Client: My target is a phage gp6-like head-tail connector protein: MAYTEETVLGIVKARLNRLAFDTSLDDYLGKRIEAADAELARIGIKLIAGNVDDEVLLADYVVWRYQNRDKNTGMPEWLRRARRERWLKERVQNDT

The starting design is a 69-residue minibinder: SMENTPFGKLLKQLIMKLMEKHGVPKSIQEKVLKEVMKFGEENLDKPLNEVFQKMIDLVKSLKKKYLGQ

How does it sit on the target?

Consultant: It has no reliable placement, so it is the first template without any contacts we can trust. All structures and outcomes here are computed, and none is measured.

Client: What does Leu48Ala do, in a loop of the binder?

Consultant: Predicted binding is essentially unchanged. The side chain shrinks, but the binder's position stays uncertain.

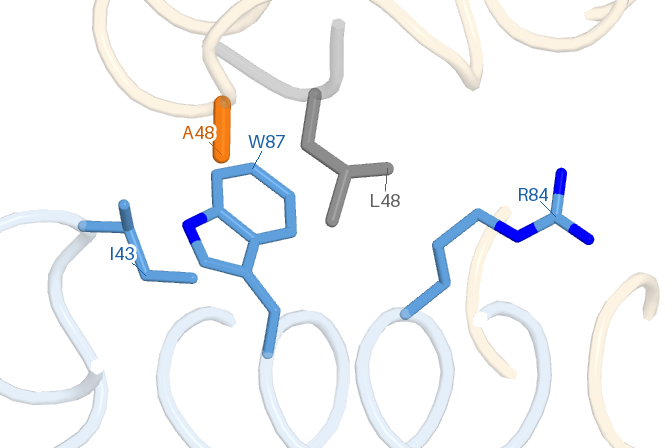
Leu48Ala near target Ile43, Arg84 and Trp87, with the old side chain gray, the new one orange and target residues blue. Each close-up shows one of several predicted models, with close polar atoms joined by dashes; some don't hold up in repeat predictions, and the text doesn't count them.

Client: And Lys17Arg, in the first helix?

Consultant: It ranks worse than the template. Arginine keeps the positive charge on a broader tip, but neither version docks convincingly, so the cause is unclear.

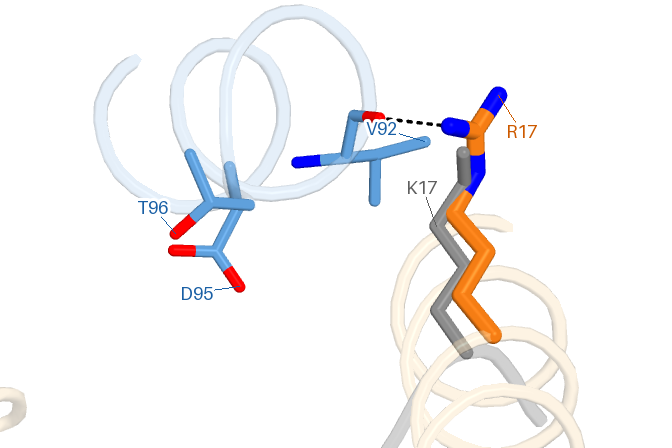
Lys17Arg with target Val92, Asp95 and Thr96.

Client: What about Lys21Ser, one turn along?

Consultant: This is expected to hurt. A long, charged residue gives way to a small one less suited to helices, though no dependable contacts explain the drop.

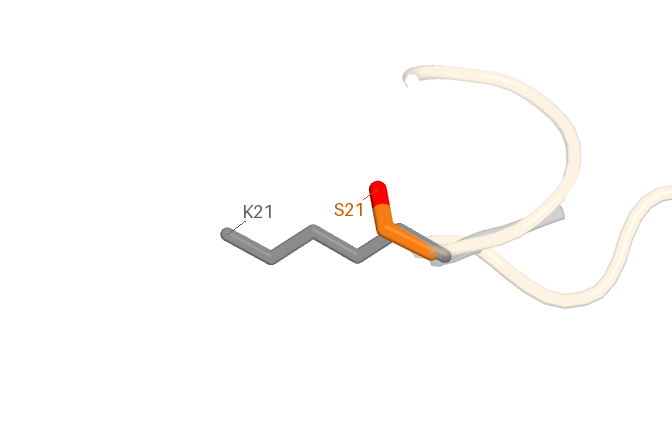
Lys21Ser, with the old binder laid onto the new pose and no target residue close enough to draw.

Client: How does Leu14Asp fare?

Consultant: It scores below the template, still without a settled pose. Aspartate is charged and a poor helix former, either of which could matter in the first helix.

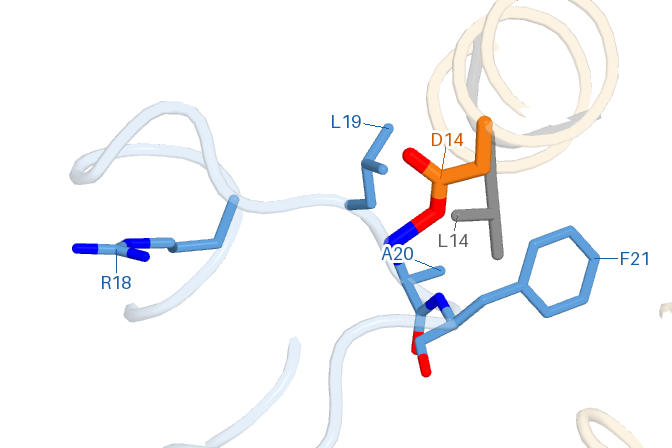
Leu14Asp near target Arg18, Leu19, Ala20 and Phe21, with the old binder laid onto the new pose.

Client: And Leu18Met, in the same helix?

Consultant: The variant ranks about level. One hydrophobic side chain replaces another, and the placement remains unresolved.

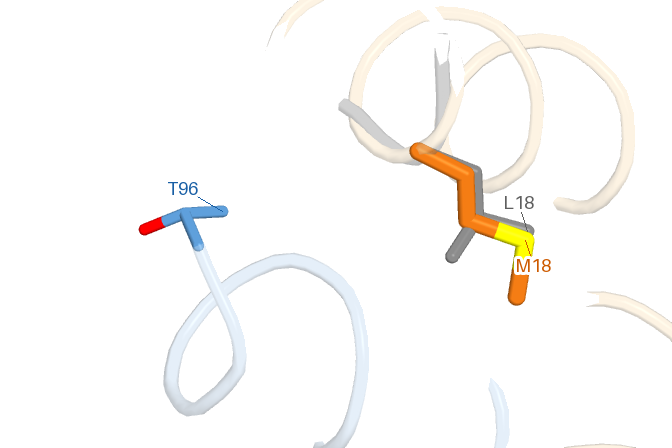
Leu18Met beside target Thr96.

Client: What happens with Leu10Ile?

Consultant: Predicted binding is reduced. Isoleucine branches next to the backbone, which may suit this helix less well, but there are no trustworthy contacts to compare.

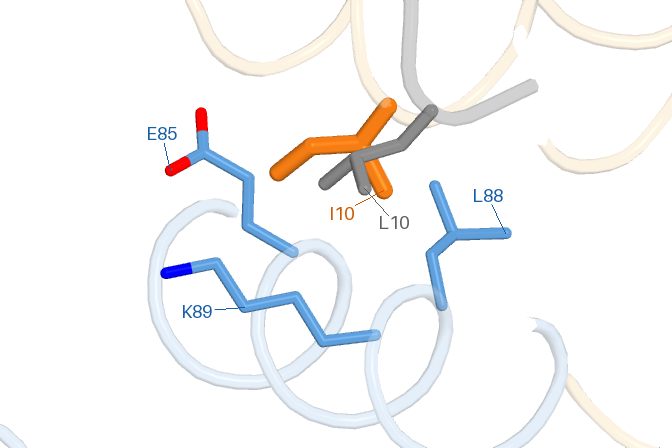
Leu10Ile with target Glu85, Leu88 and Lys89.

Client: What about Lys46Glu, in the loop?

Consultant: The modelled interface improves, and this variant becomes the template. The binder now takes a definite position, with Glu46 forming a salt bridge to target Arg83. That target helix is rich in arginine, so reversing the charge plausibly turns repulsion into attraction.

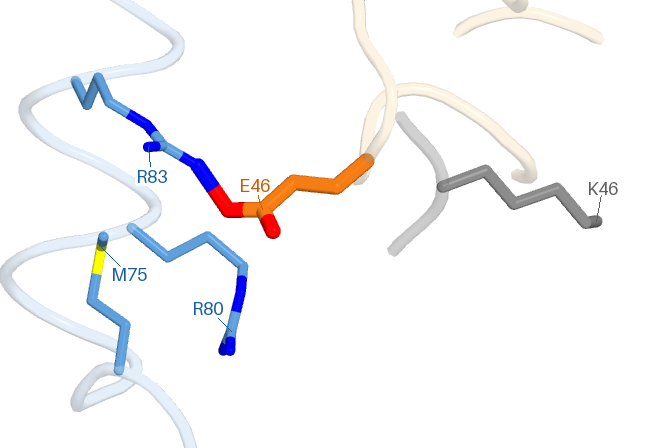
Lys46Glu with target Met75, Arg80 and Arg83.

Client: With Glu46 in place, what does Lys17Tyr do?

Consultant: It ranks far worse. In the template, Lys17 lies against target Val92 and pairs with Asp95; with tyrosine, the whole pose becomes uncertain. A rigid, neutral ring probably cannot stand in for a flexible chain with a charged end.

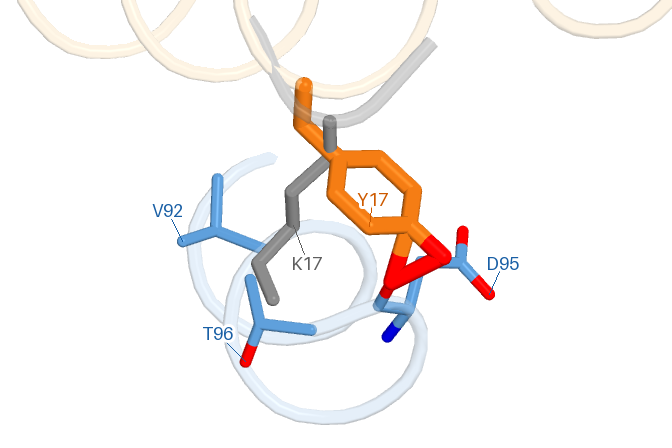
Lys17Tyr with target Val92, Asp95 and Thr96.

Client: And Leu11Ala, also in the first helix?

Consultant: The modelled interface deteriorates. Binder Leu11 rests on target Leu88, and the alanine variant has no reliable placement. A methyl group is likely too short to maintain that hydrophobic contact.

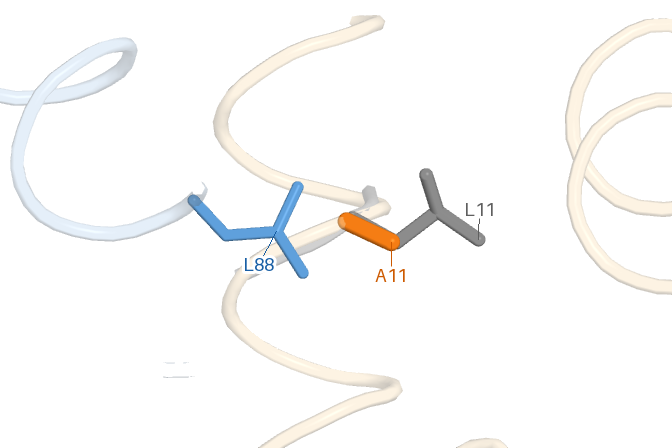
Leu11Ala beside target Leu88.

Client: How about Leu44Trp, in the loop?

Consultant: Predicted binding stays about the same, so Leu44 remains. Leucine only grazes target Arg84, Trp87 and Leu88, whereas tryptophan presses against them. There seems to be room for the ring, but more contact does not by itself make a better design.

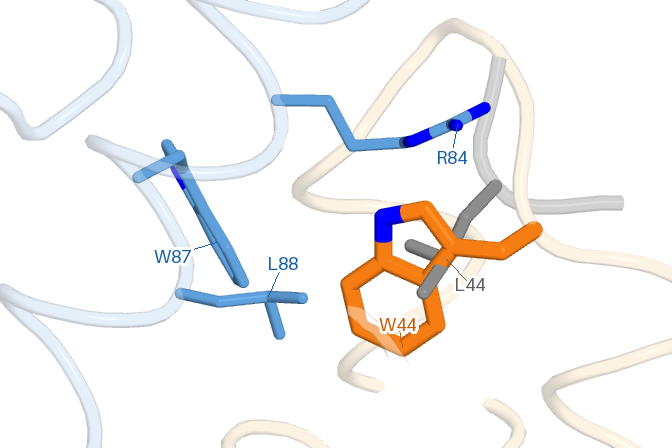
Leu44Trp with target Arg84, Trp87 and Leu88.

Client: What does Leu10His do?

Consultant: It is expected to hurt. Binder Leu10 nestles against target Leu88 and Lys89, and with the more polar histidine the docking turns doubtful. Since isoleucine also fell short earlier, both leucine's shape and its hydrophobicity may matter.

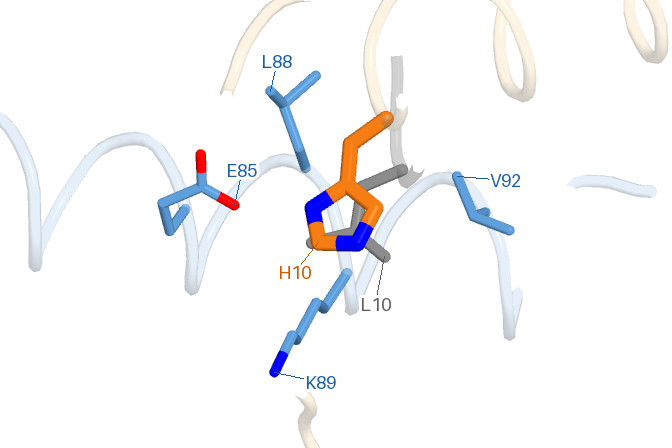
Leu10His with target Glu85, Leu88, Lys89 and Val92.

Client: And Asn49Leu, in the third helix?

Consultant: This scores far above the template and replaces it. Asparagine only brushes target Arg42, Ile43 and Trp87, while leucine settles onto Ile43 and Gly44. A nonpolar side chain probably suits that patch, where glycine leaves room for a close approach.

Other contacts shift too. Binder Leu14 now meets target Val92, Pro47 meets Trp87 and Phe52 meets Asp95, while Leu48 loses its packing against Trp87. The gain may therefore reflect a reseating of the whole binder.

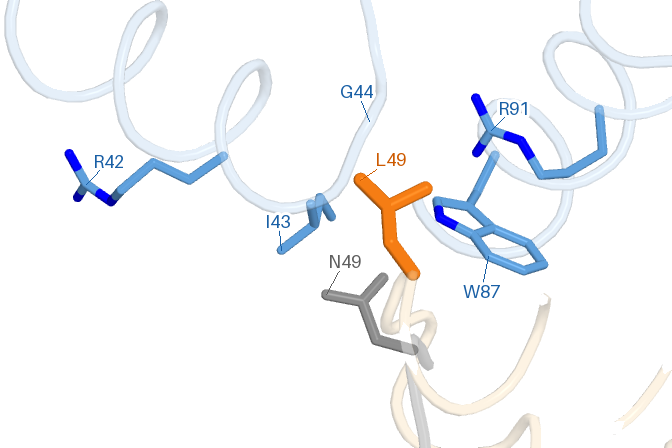
Asn49Leu with target Arg42, Ile43, Gly44, Trp87 and Arg91.

Client: What about Pro47Lys, in the loop just before it?

Consultant: Predicted binding is sharply reduced. Proline's ring sits against target Trp87, and the lysine variant has no dependable pose. The mutation may both loosen the loop and put positive charge near the target's arginines; this variant cannot separate those effects.

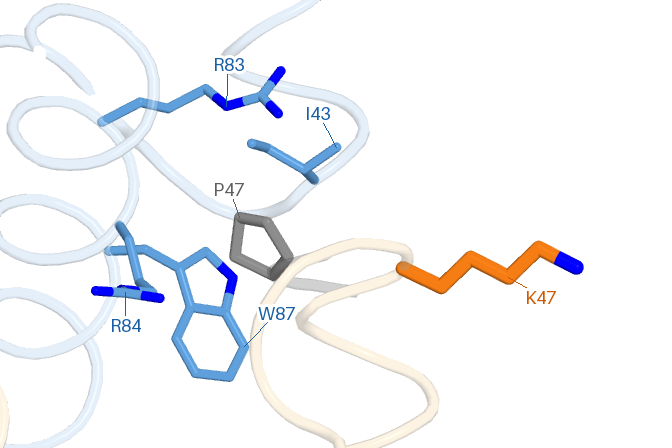
Pro47Lys near target Ile43, Arg83, Arg84 and Trp87, with the variant laid onto the earlier design's pose.

Client: How does Leu48Tyr fare?

Consultant: It ranks worse. Leucine makes only glancing contact with target Ile43 and Trp87, whereas tyrosine packs against both and Arg84, and binder Leu44 gains contact with Leu88. However, binder Asp45 loses its salt bridge to Arg84, Pro47 its packing on Trp87, and Leu49 its packing on Gly44. The bulky ring appears to displace more useful neighbours.

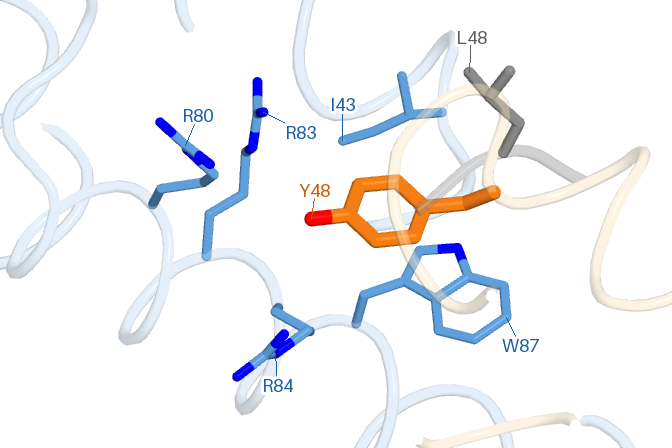
Leu48Tyr with target Ile43, Arg80, Arg83, Arg84 and Trp87.

Client: And Leu48Ser at the same position?

Consultant: Predicted binding is improved, and Ser48 joins the template. Serine just skims target Ile43 and Trp87, as leucine did, so the contacts do not explain the gain. A small polar residue may suit the loop better. Alanine made no real difference here, but that was before the binder had a settled pose.

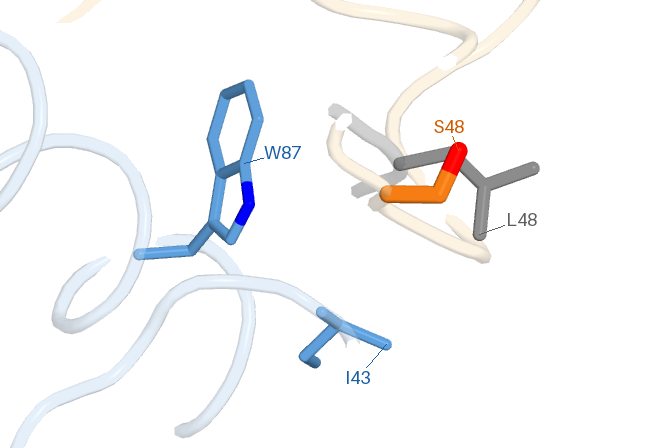
Leu48Ser with target Ile43 and Trp87.

Client: What does Phe7Met do, early in the first helix?

Consultant: It scores about even, and Phe7 stays. Phenylalanine covers target Arg84 and Leu88; methionine keeps only Arg84, which binder Leu44 now contacts too. That adjustment may offset the loss of the ring.

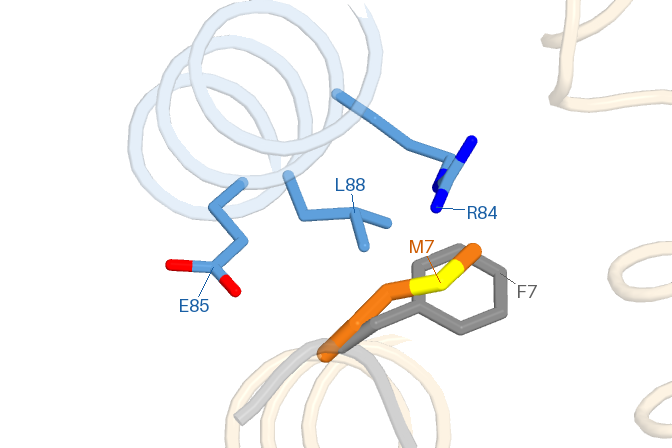
Phe7Met with target Arg84, Glu85 and Leu88.

Client: And Lys17Met?

Consultant: Predicted binding is practically unchanged, so Lys17 is kept. In this template, lysine lies along target Val92 and Thr96 and hydrogen bonds to the backbone of Val92. Methionine retains the packing without the hydrogen bond. As arginine and tyrosine both ranked worse on earlier templates, a slender, flexible chain may matter more than charge.

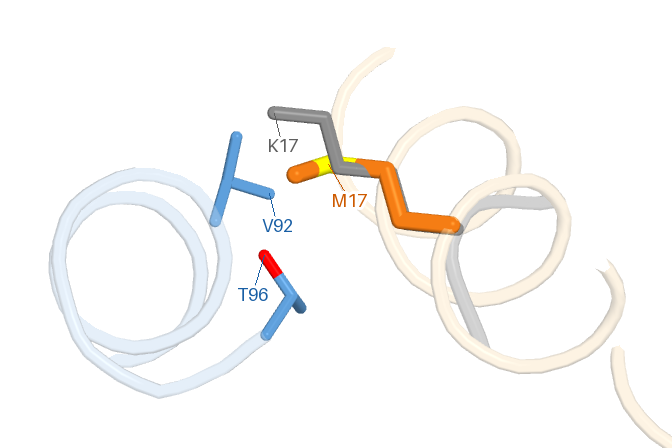
Lys17Met with target Val92 and Thr96.

Client: Which design comes out best overall?

Consultant: Lys46Glu + Leu48Ser + Asn49Leu, which ranks far better than the start and has a confidently predicted interface.

Its sequence is: SMENTPFGKLLKQLIMKLMEKHGVPKSIQEKVLKEVMKFGEENLDEPSLEVFQKMIDLVKSLKKKYLGQ

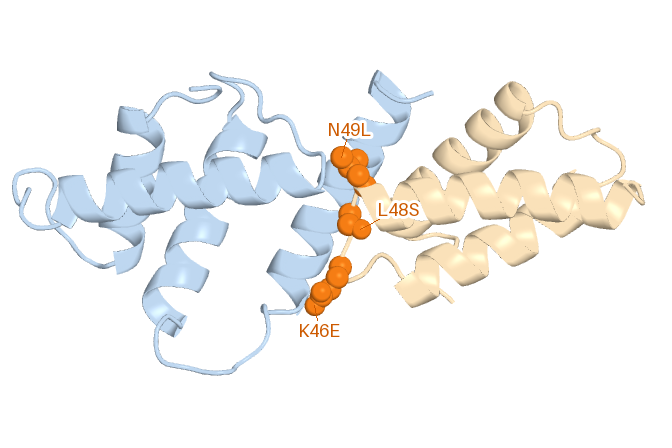
The final complex, with the target pale blue, the binder pale orange and the side chains that differ from the start as orange spheres.

Client: So what does this target want from a binder?

Consultant: The predictions favor hydrophobic cover along the target helix from Arg84 to Val92. Binder Phe7, Leu10 and Leu11 gather around target Leu88, while Gln13, Leu14 and Lys17 meet Val92. Leucine is preferred at 10, 11 and 14 over the replacements tried, and methionine is tolerated at 7 and 17.

Binder Leu44, Pro47 and Phe52 surround target Trp87, and a hydrophobic residue at 49, against Ile43 and Gly44, brings the largest predicted gain. The loop does well with acidic residues near the target's arginines. Asp45 pairs with Arg84 and makes a backbone hydrogen bond to Arg83, and glutamate is favored over lysine at 46, although its own salt bridge is not among the final contacts. Position 48 does best with a small serine.

The predictions argue against lysine at 46 or 47, tyrosine at 17 or 48, and shortening the first helix's contacting leucines or making them polar.